The target was a STAS domain-containing protein from an unclassified Streptomyces, possibly a single domain of it: MLHVTARTGDHVTARLSEDVDLCSTPGLRAVGDRIIDEGCRHHTLDAHDTHRMDDTGITLLITWYSRLEQHGGTLRVIEVQAPSALCSCGSAWTQS

The starting binder was a nanobody: QVQLVESGGGLVQAGGSLRLSCAASGSIFSLFAMGWYRQAPGKERELVAAINSDGSTEYADSVKGRFTISRDNAKNTVYLQMNSLKPEDTAVYYCNFGVSLRAMRNGSSGDYWGKGTPVTVSS

Predicted structure:
């Protein structure tokens, strides 16, 4: 589910779902395509909750990137840090 | 159109250095975090280092202080500078991408993997 968190002028910020895959893509596309069709050219997608993506999800994001670029817009994927939790997650990489 | 091309591997003595390169499709490079994985014979593929589009980096504990990941936006290329190499660093190294550093740590990406670039560290 693409959840819009902010809209200011020609810029939108939205949160990606935990899964960006075959099952979630129809819902994500419905919202994202509508915002692009409305003429909003600058999209920021927050992936801090996203832990799974397949080829279908990759294709959707690349498709949005291309559509926005063709119209002078931008698409960025960011990861907004939860306070302190992600900064200490290095210990998860040390498990053998 | 996902393309990832790894290069720079080879044979090197323990204590030596190598620099790996990964050329990526421009859309992949612009949208996603990039990273290096490695797989030694008989072992699972593991994430070694990752770099976000904003330049933030993360490293596996086993390579911290020895390996440095970096990106060149003009060339759509990610590098892994490997210093103070050890025999246990011997593996095939792969470049891949993910929606976030968290997703990459969890092994989540599309299914595309390049051929990889083999690295052998002799004693």
């Amino acid at each position: 589910m693409l959840h819009v968190t902010a809209r200011t002028g020609d810029h939108v910020t939205a949160r990606l779902s935990e899964d960006v895959d075959l099952c979630s893509t129809p819902g994500l596309r419905a919202v994202g395509d509508r915002i692009i069709d409305e003429g909003c050219r600058h999209h920021t997608l927050d992936a801090h909750d996203t832990h799974r993506m397949d080829d279908t999800g990759i294709t959707l994001l690349i498709t949005w990137y291309s559509r926005l670029e063709q119209h002078g817009g931008t698409l960025r994927v960011i990861e907004v840090q939860a306070p302190s939790a992600l900064c200490s997650c290095g210990s998860a990489w040390t498990q053998s | 159109q996902v393309q990832l091309v790894e290069s720079g591997g080879g044979l090197v003595q323990a204590g030596g250095s190598l620099r790996l390169s990964c050329a990526a499709s421009g859309s992949i490079f612009s949208l996603f975090a990039m990273g290096w994985y490695r797989q030694a014979p008989g072992k699972e593929r593991e994430l070694v280092a990752a770099i976000n589009s904003d330049g933030s980096t993360e490293y596996a504990d086993s390579v911290k202080g020895r390996f440095t990941i970096s990106r060149d936006n003009a060339k759509n290329t990610v590098y892994l500078q490997m210093n103070s190499l050890k025999p246990e660093d011997t593996a095939v190294y792969y470049c891949n991408f993910g929606v976030s550093l968290r997703a990459m740590r969890n092994g989540s990406s599309g299914d595309y993997w390049g051929k990889g670039t083999p690295v052998t560290v002799s004693s």

The site combined a largely nonpolar helical face of the target (Ile58, Leu61, Ile62, Tyr65), a loop running from Ala47 to Met53, and the acidic Asp55 and Glu79. The nanobody's CDR1 lay against the helix, with Leu31 and Phe32 supplying hydrophobic bulk, while its CDR3 met the loop and both acids. Numbering is sequential along each chain and follows no antibody scheme. All structures and binding effects described here were computed, not measured.

The first variant, Gly98Asn, added a side chain to a CDR3 glycine that only grazed target Met53. Predicted binding was essentially unchanged. The asparagine made no better contact, and binder Ser108 lost its hydrogen bond to the target's Met53 backbone at little apparent cost. The starting design remained the running best.

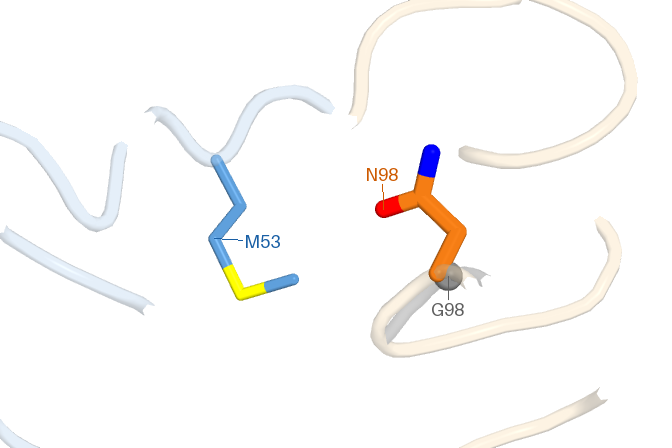
Gly98Asn near target Met53, with the old side chain gray, the new one orange and the target blue. Each close-up shows one of several predicted models, with close polar atoms joined by dashes; the text follows the consensus of the predictions, so the two can differ.

Ala103Val enlarged a CDR3 residue that rested against target His51. It was predicted to boost binding and became the running best. Valine kept that contact, while binder Tyr112 settled onto target Asp55 and Ile58, and binder Ser108 again lost its hydrogen bond. The branched side chain may have favored a better-fitting loop conformation.

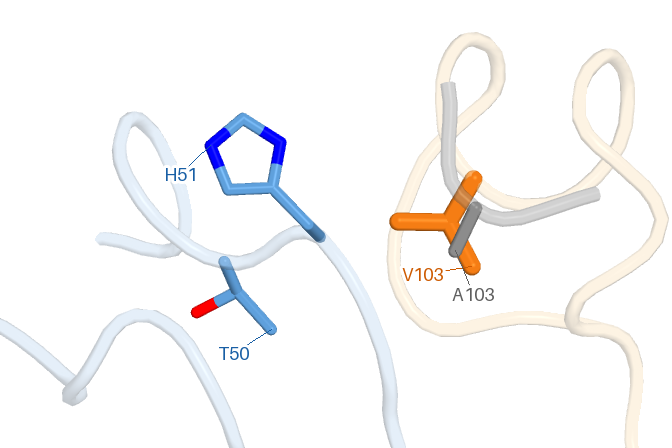
Ala103Val beside target Thr50 and His51.

Asn52Thr/Asn106Arg altered a CDR2 residue that brushed target Glu79 and a CDR3 residue with no stable partner. The pair left predicted binding about level and was not kept. Thr52 made no lasting contact, Arg106 reached target His51, and binder Ser108 formed a backbone hydrogen bond with target Met53. The added contacts brought no evident net benefit.

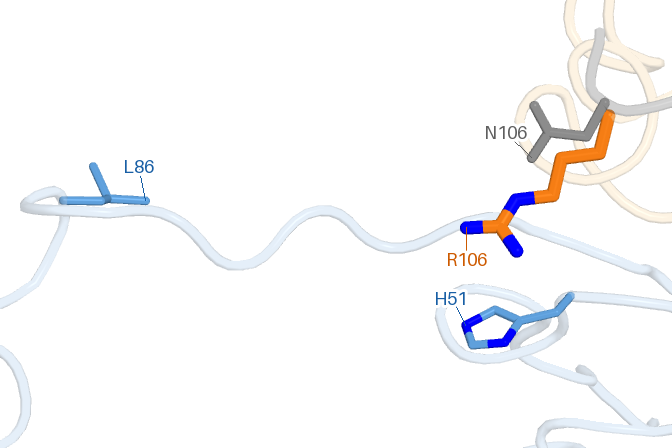
Asn106Arg with target His51 and Leu86.

In Ile28Glu/Ser109Thr, the isoleucine had lain against target Ile62 and the serine had skimmed target Met53. This variant was predicted to diminish binding. Glu28 moved onto target Tyr65, which lost its contacts with binder Ser27 and Ser30, while Thr109 behaved much as serine had. A carboxylate beside the nonpolar helix plausibly unsettled CDR1, though its effect was not isolated.

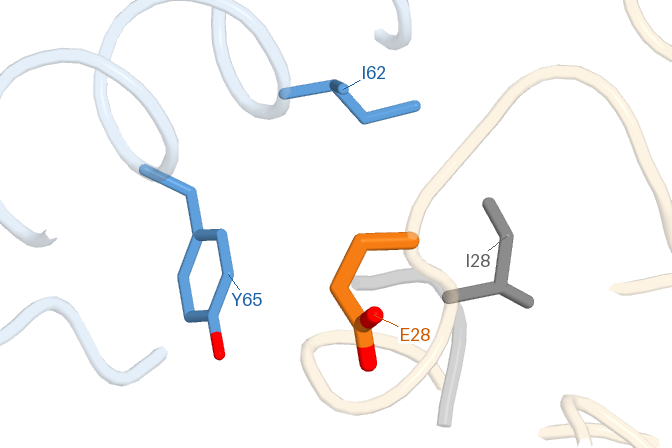
Ile28Glu with target Ile62 and Tyr65.

Asp111Lys reversed the charge of a CDR3 residue that hydrogen-bonded through its backbone to target Asp55, placing two acids close together. No appreciable change in binding was predicted, and the running best stood. Lysine retained the bond and removed the like-charge pairing, which suggested that the repulsion had cost little.

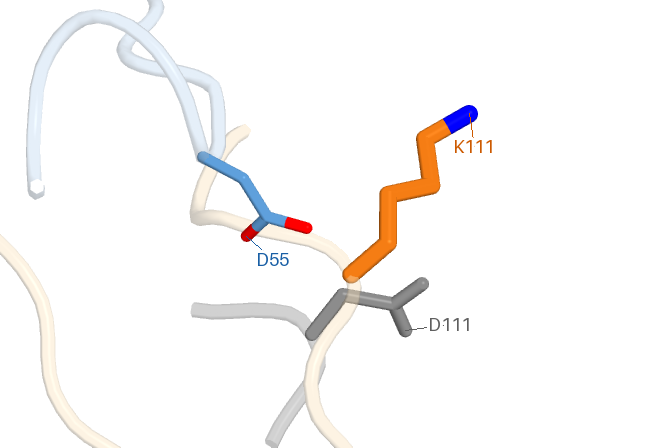
Asp111Lys beside target Asp55.

Arg105Asn/Ser109Asp changed two CDR3 residues, the arginine without a settled contact and the serine at the fringe of target Met53. Together they were predicted to diminish binding sharply. Neither new residue held on to the target, and the nanobody shifted. The direct contacts did not explain so large a loss.

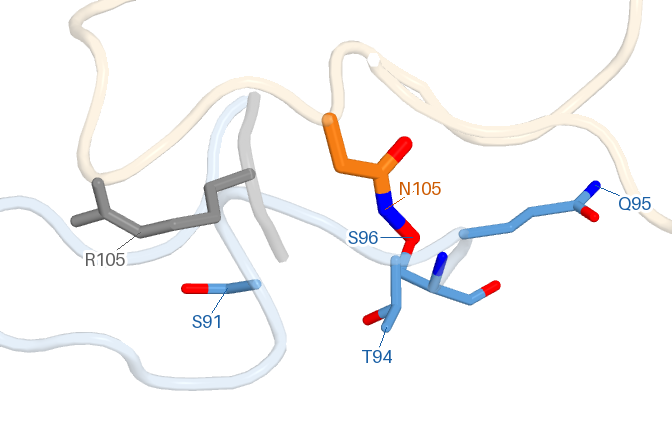
Arg105Asn with target Ser91, Thr94, Gln95 and Ser96, the old binder overlaid on the new pose.

Ser30Asp/Phe32Thr acted on CDR1, where the serine hydrogen-bonded to target Tyr65 and the phenylalanine pressed against target Ile58 and Leu61. The substitutions were predicted to diminish binding greatly. The nanobody adopted a different pose, with Asp30 disengaged and Thr32 touching target Ile62. Giving up both an aromatic ring and a hydrogen bond probably loosened its hold on the helix.

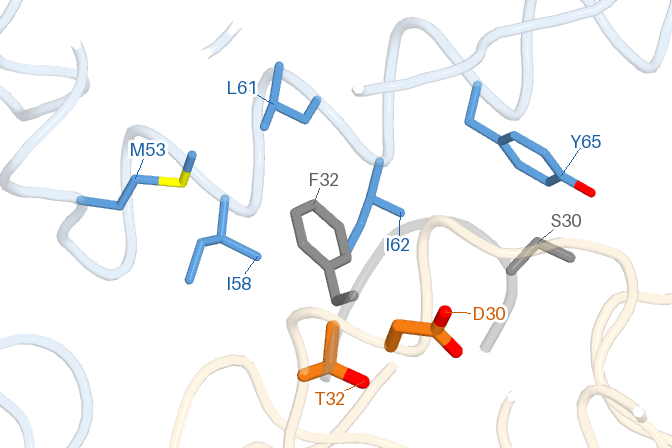
Ser30Asp/Phe32Thr with target Ile58, Leu61, Ile62 and Tyr65.

Ser27Trp/Ser100Lys replaced small residues lying against target Tyr65 and Glu79, respectively. Predicted binding fell steeply. Trp27 spread across target Ile58, Ile62 and Tyr65, and Lys100 met target Glu79 and Val80, but in a different binding orientation. The earlier arrangement may have lacked room for one or both larger side chains.

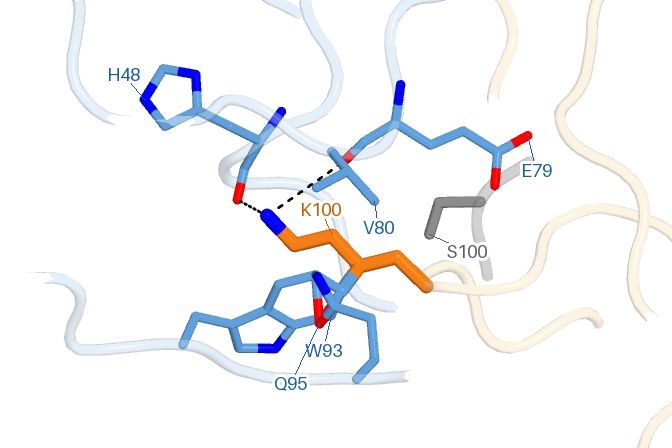
Ser100Lys among target His48, Glu79, Val80, Trp93 and Gln95.

Phe32Leu/Ser108Asp exchanged the ring on target Ile58 and Leu61, along with a serine loosely adjoining target His51, Arg52 and Met53. The combination was predicted to diminish binding. Asp108 contacted target Arg52 and hydrogen-bonded to the Met53 backbone, but Leu32 reached only target Ile58, the pose shifted, and binder Tyr112 came away. Leucine perhaps covered the helical face less fully than phenylalanine.

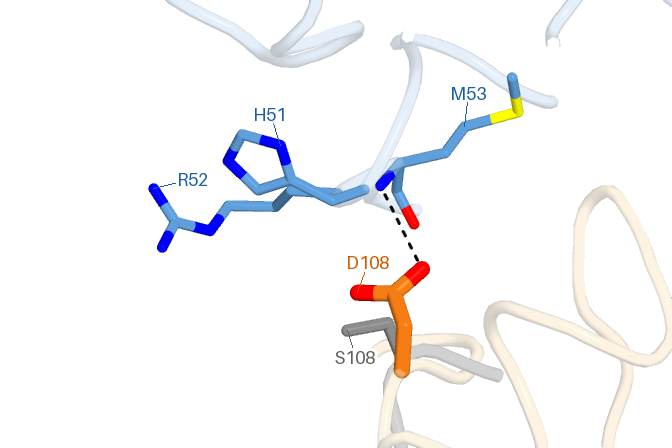
Ser108Asp alongside target His51, Arg52 and Met53.

Ser56Arg/Tyr59Thr involved two CDR2 positions with no persistent target contact. Predicted to boost binding, the pair joined Val103 in the running best. Arg56 hydrogen-bonded to the backbone of target Glu79, while Thr59 stayed free. Binder Ser53 and Ser100 gained hydrogen bonds to the target backbone at Val77 and Thr50, and binder Phe97 reached target Met53. The benefit may have come from this broader engagement, which could not be assigned to either substitution alone.

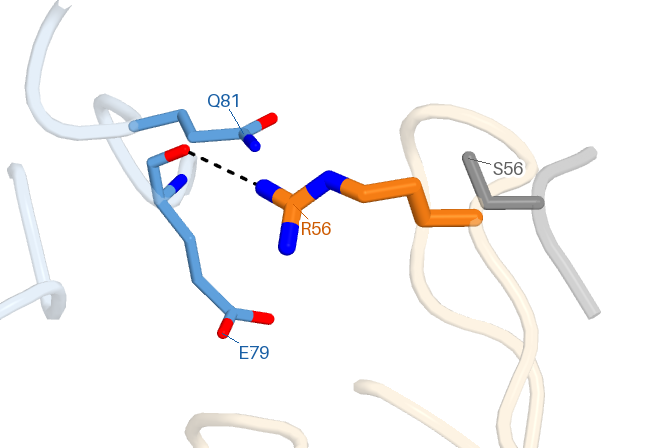
Ser56Arg with target Glu79 and Gln81.

Ser108Asn/Tyr112Val came next. The serine now lay against target Arg52 and paired backbones with target Met53, and the tyrosine covered target Asp55 and Ile58. The variant was predicted to diminish binding severely. Asn108 kept only glancing contact and Val112 had no steady partner, so this stretch of CDR3 seemed to have lost support on both the target's loop and its helix.

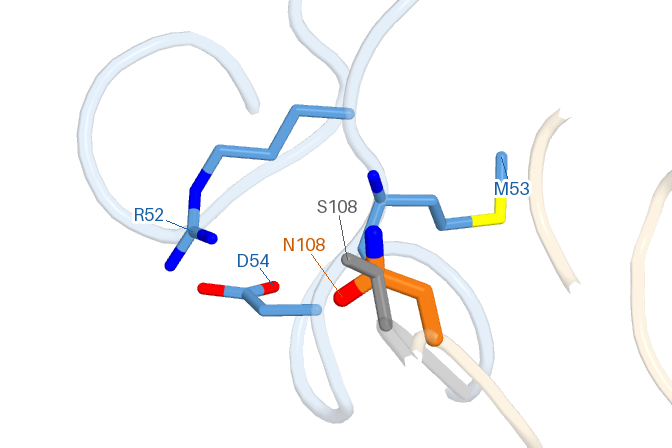
Ser108Asn with target Arg52, Met53 and Asp54, the old binder overlaid on the new pose.

Arg102Lys preserved the positive charge of a CDR3 residue leaning on target His51. Binding was predicted to stay about the same, and arginine was retained. Lysine only skirted the target's loop, and the recently gained hydrogen bonds of binder Ser53 and Ser100 disappeared, implying that those bonds were dispensable.

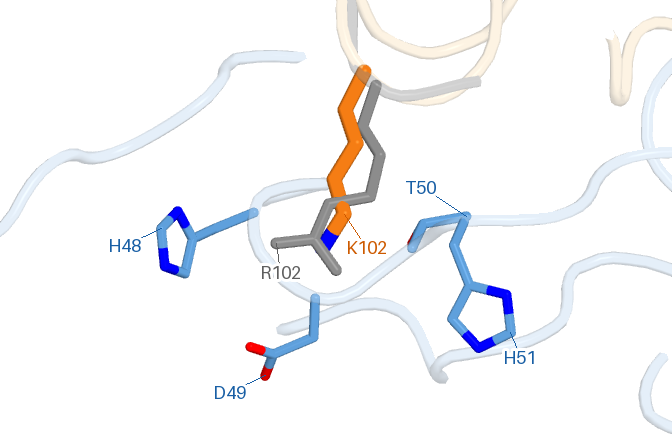
Arg102Lys beside target His48, Asp49, Thr50 and His51.

With Asn52Arg/Ser109Ile, the binder exchanged an asparagine that by then hydrogen-bonded to target Glu79 and a serine that scarcely met target Met53. These substitutions were predicted to diminish binding drastically. No reliable arrangement of the complex emerged, so the cause remained open, although crowding by the larger side chains was one possibility.

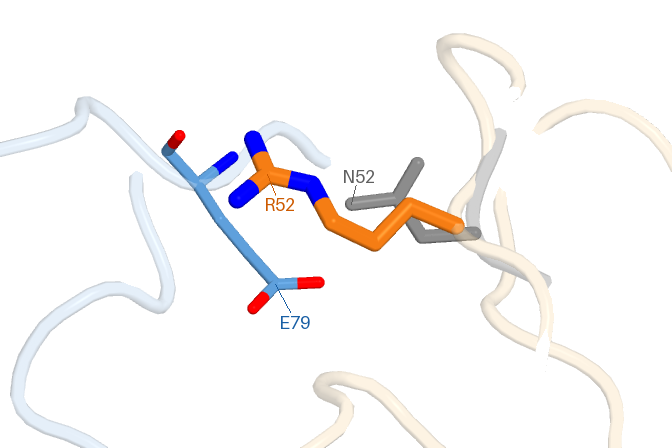
Asn52Arg near target Glu79, the variant overlaid on the earlier design's pose.

Phe97Leu trimmed a CDR3 side chain that bridged target Met53 and Ile58. On its own, it was predicted to diminish binding. Leucine kept only the Ile58 contact, and binder Ser108 and Gly110 lost their backbone hydrogen bonds with target Met53. The ring's reach probably helped seat the rest of CDR3 against the target's loop.

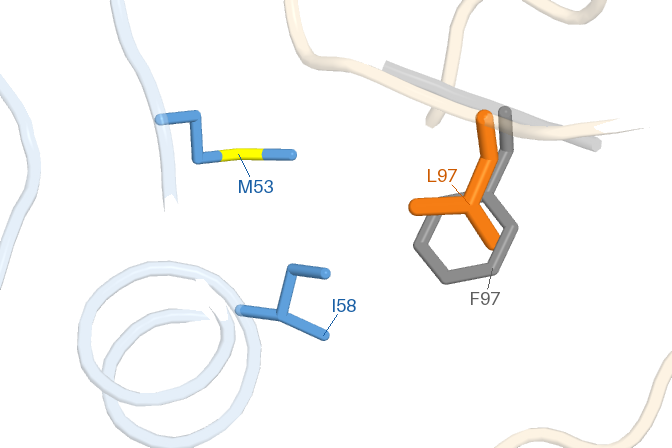
Phe97Leu with target Met53 and Ile58.

Val99Tyr/Leu101Val changed a valine nestled among target Ala47, Thr50 and Met53, and a leucine that touched target Glu79 and hydrogen-bonded to it through the backbone. A large loss of binding was predicted. In a shifted pose, Tyr99 lay on target Ala82 and Pro83, and Val101 on target Met53 and Val80. Tyrosine was probably too big for the valine's niche, though the second substitution may have contributed.

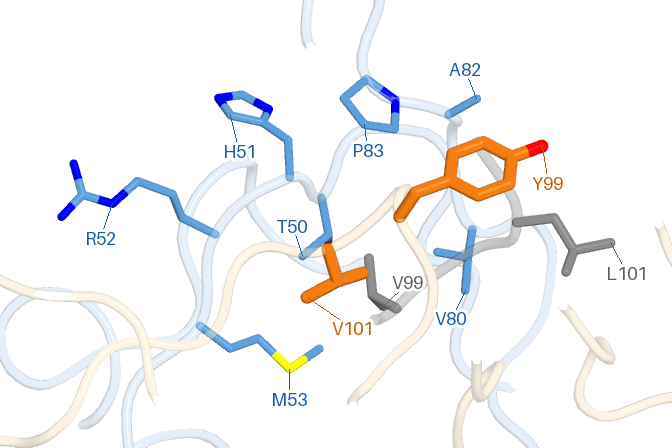
Val99Tyr/Leu101Val with target Thr50, Met53, Val80, Ala82 and Pro83, the old binder overlaid on the new pose.

Val99His altered that same valine alone, in its place against target Ala47, Thr50 and Met53. It too was predicted to diminish binding greatly, and the nanobody could not be placed with any certainty. Both variants at this position were consistent with a tight space suited to a compact aliphatic group and intolerant of a larger, more polar ring.

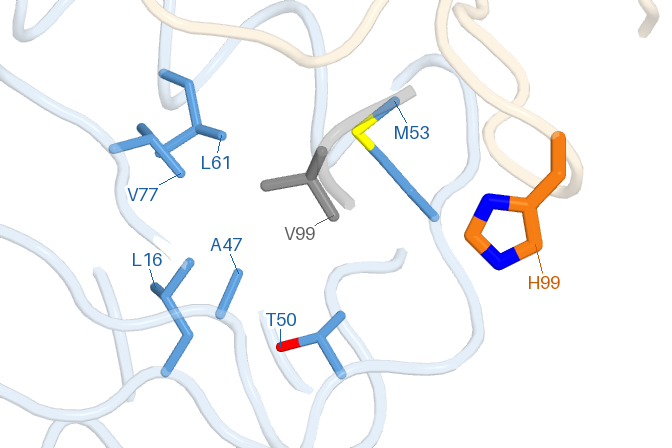
Val99His among target Ala47, Thr50, Met53 and Leu61, the variant overlaid on the earlier design's pose.

Arg56Tyr/Gly110Trp replaced two residues that hydrogen-bonded to the target backbone, the arginine at Glu79 and the glycine at Met53. The variant was predicted to boost binding and became the running best. Trp110 lay across target Asp55 and Ile58, whereas Tyr56 merely grazed target Ser96. Binder Asn52 and Ser53 lost hydrogen bonds, while binder Ser100 gained one to target Glu79 and Arg102 one to the backbone of target Ala47. Burial of the indole against the helix was a plausible source of the gain, but neither substitution was tried alone.

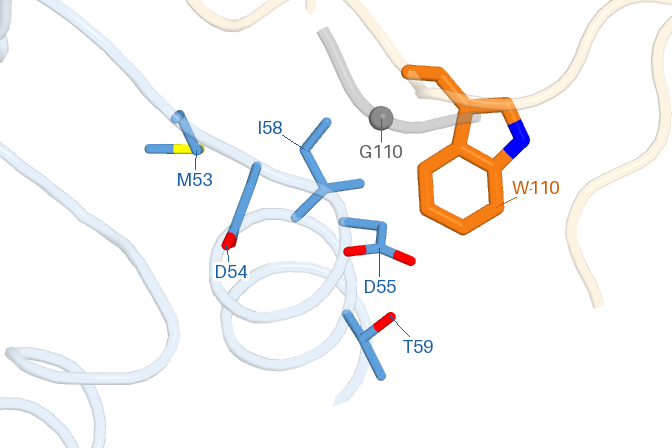
Gly110Trp with target Met53, Asp55 and Ile58.

Ser30Gly/Ser100Glu removed two hydroxyl groups, from residues hydrogen-bonded to target Tyr65 and Glu79, respectively. The pair was predicted to diminish binding steeply. Gly30 hardly reached the tyrosine, and Glu100 brought its negative charge close to the target's glutamate. Lost hydrogen bonds and repulsion could both have contributed.

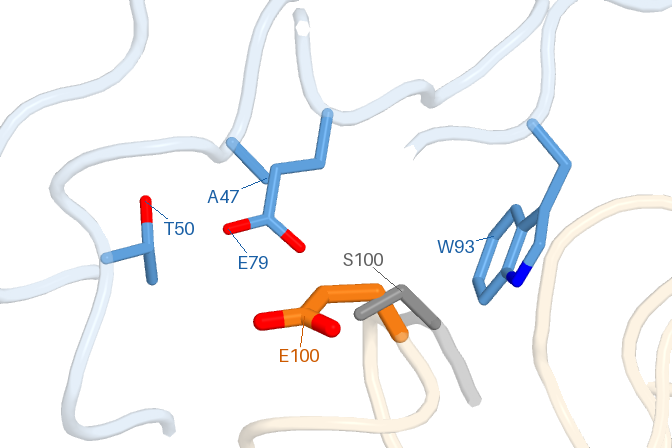
Ser100Glu with target Ala47, Thr50, Glu79 and Trp93.

Ser30Thr/Leu101Phe modified the serine bonded to target Tyr65 and a leucine now only marginally in touch with target Glu79. Predicted binding was far weaker than that of the running best. Thr30 stayed against the tyrosine without the hydrogen bond, and Phe101 spread over target Thr50, His51, Met53 and Glu79. Binder Arg102 and Ser108 lost hydrogen bonds to the target's loop, so the added bulk may have displaced better-fitting interactions.

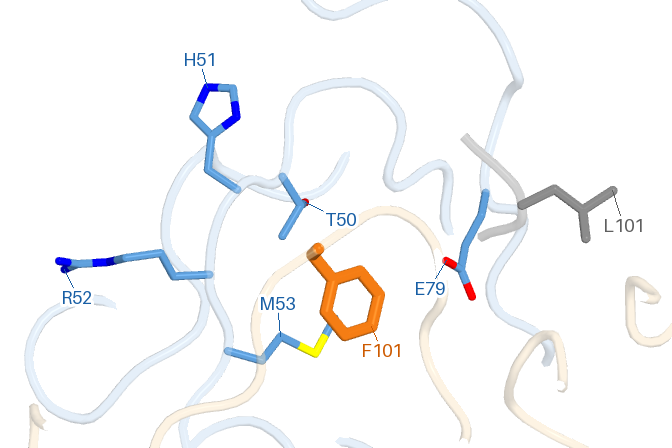
Leu101Phe with target Thr50, His51, Met53 and Glu79, the old binder overlaid on the new pose.

The best design overall carried Ser56Tyr/Tyr59Thr/Ala103Val/Gly110Trp, which together were predicted to boost binding greatly over the start: QVQLVESGGGLVQAGGSLRLSCAASGSIFSLFAMGWYRQAPGKERELVAAINSDGYTETADSVKGRFTISRDNAKNTVYLQMNSLKPEDTAVYYCNFGVSLRVMRNGSSWDYWGKGTPVTVSS

Its interface was modelled with confidence and extended well beyond CDR1 and CDR3. Binder Thr57, Thr59 and Asp61 paired backbones with target Ser96, Thr94 and Ala92, while binder Leu47, Ala60 and Arg105 gathered around target Trp93. Salt bridges joined binder Asp54 to target Arg76 and binder Arg102 to target Glu79.

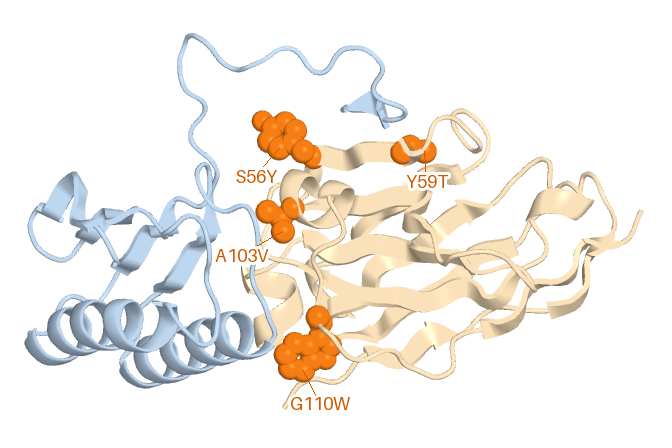
The final complex, with the target pale blue, the binder pale orange and the side chains changed from the start as orange spheres.

Against this target, the predictions favored a binder that covered the helical face with large nonpolar side chains: Leu31 and Phe32 in CDR1, supported by Ile28, and Phe97 and Trp110 in CDR3. At the target's loop they favored compact valines at binder positions 99 and 103. Small hydrogen-bonding serines suited binder positions 30, 100 and 108, facing target Tyr65, Glu79 and the Met53 backbone. The evidence was cleanest at positions 97, 99 and 103, which were varied singly; the other preferences rested on paired substitutions or modelled contacts alone, as did the role of CDR2 and the framework along the target's C-terminal strand.

The predictions argued against rings at binder position 99, smaller replacements for the phenylalanines, loss of Ser30, and new acids facing the helix's nonpolar patch or target Glu79. Lysine was tolerated at binder positions 102 and 111 but brought no gain. Added bulk was favored only where it could be accommodated alongside the existing hold on the helix and loop.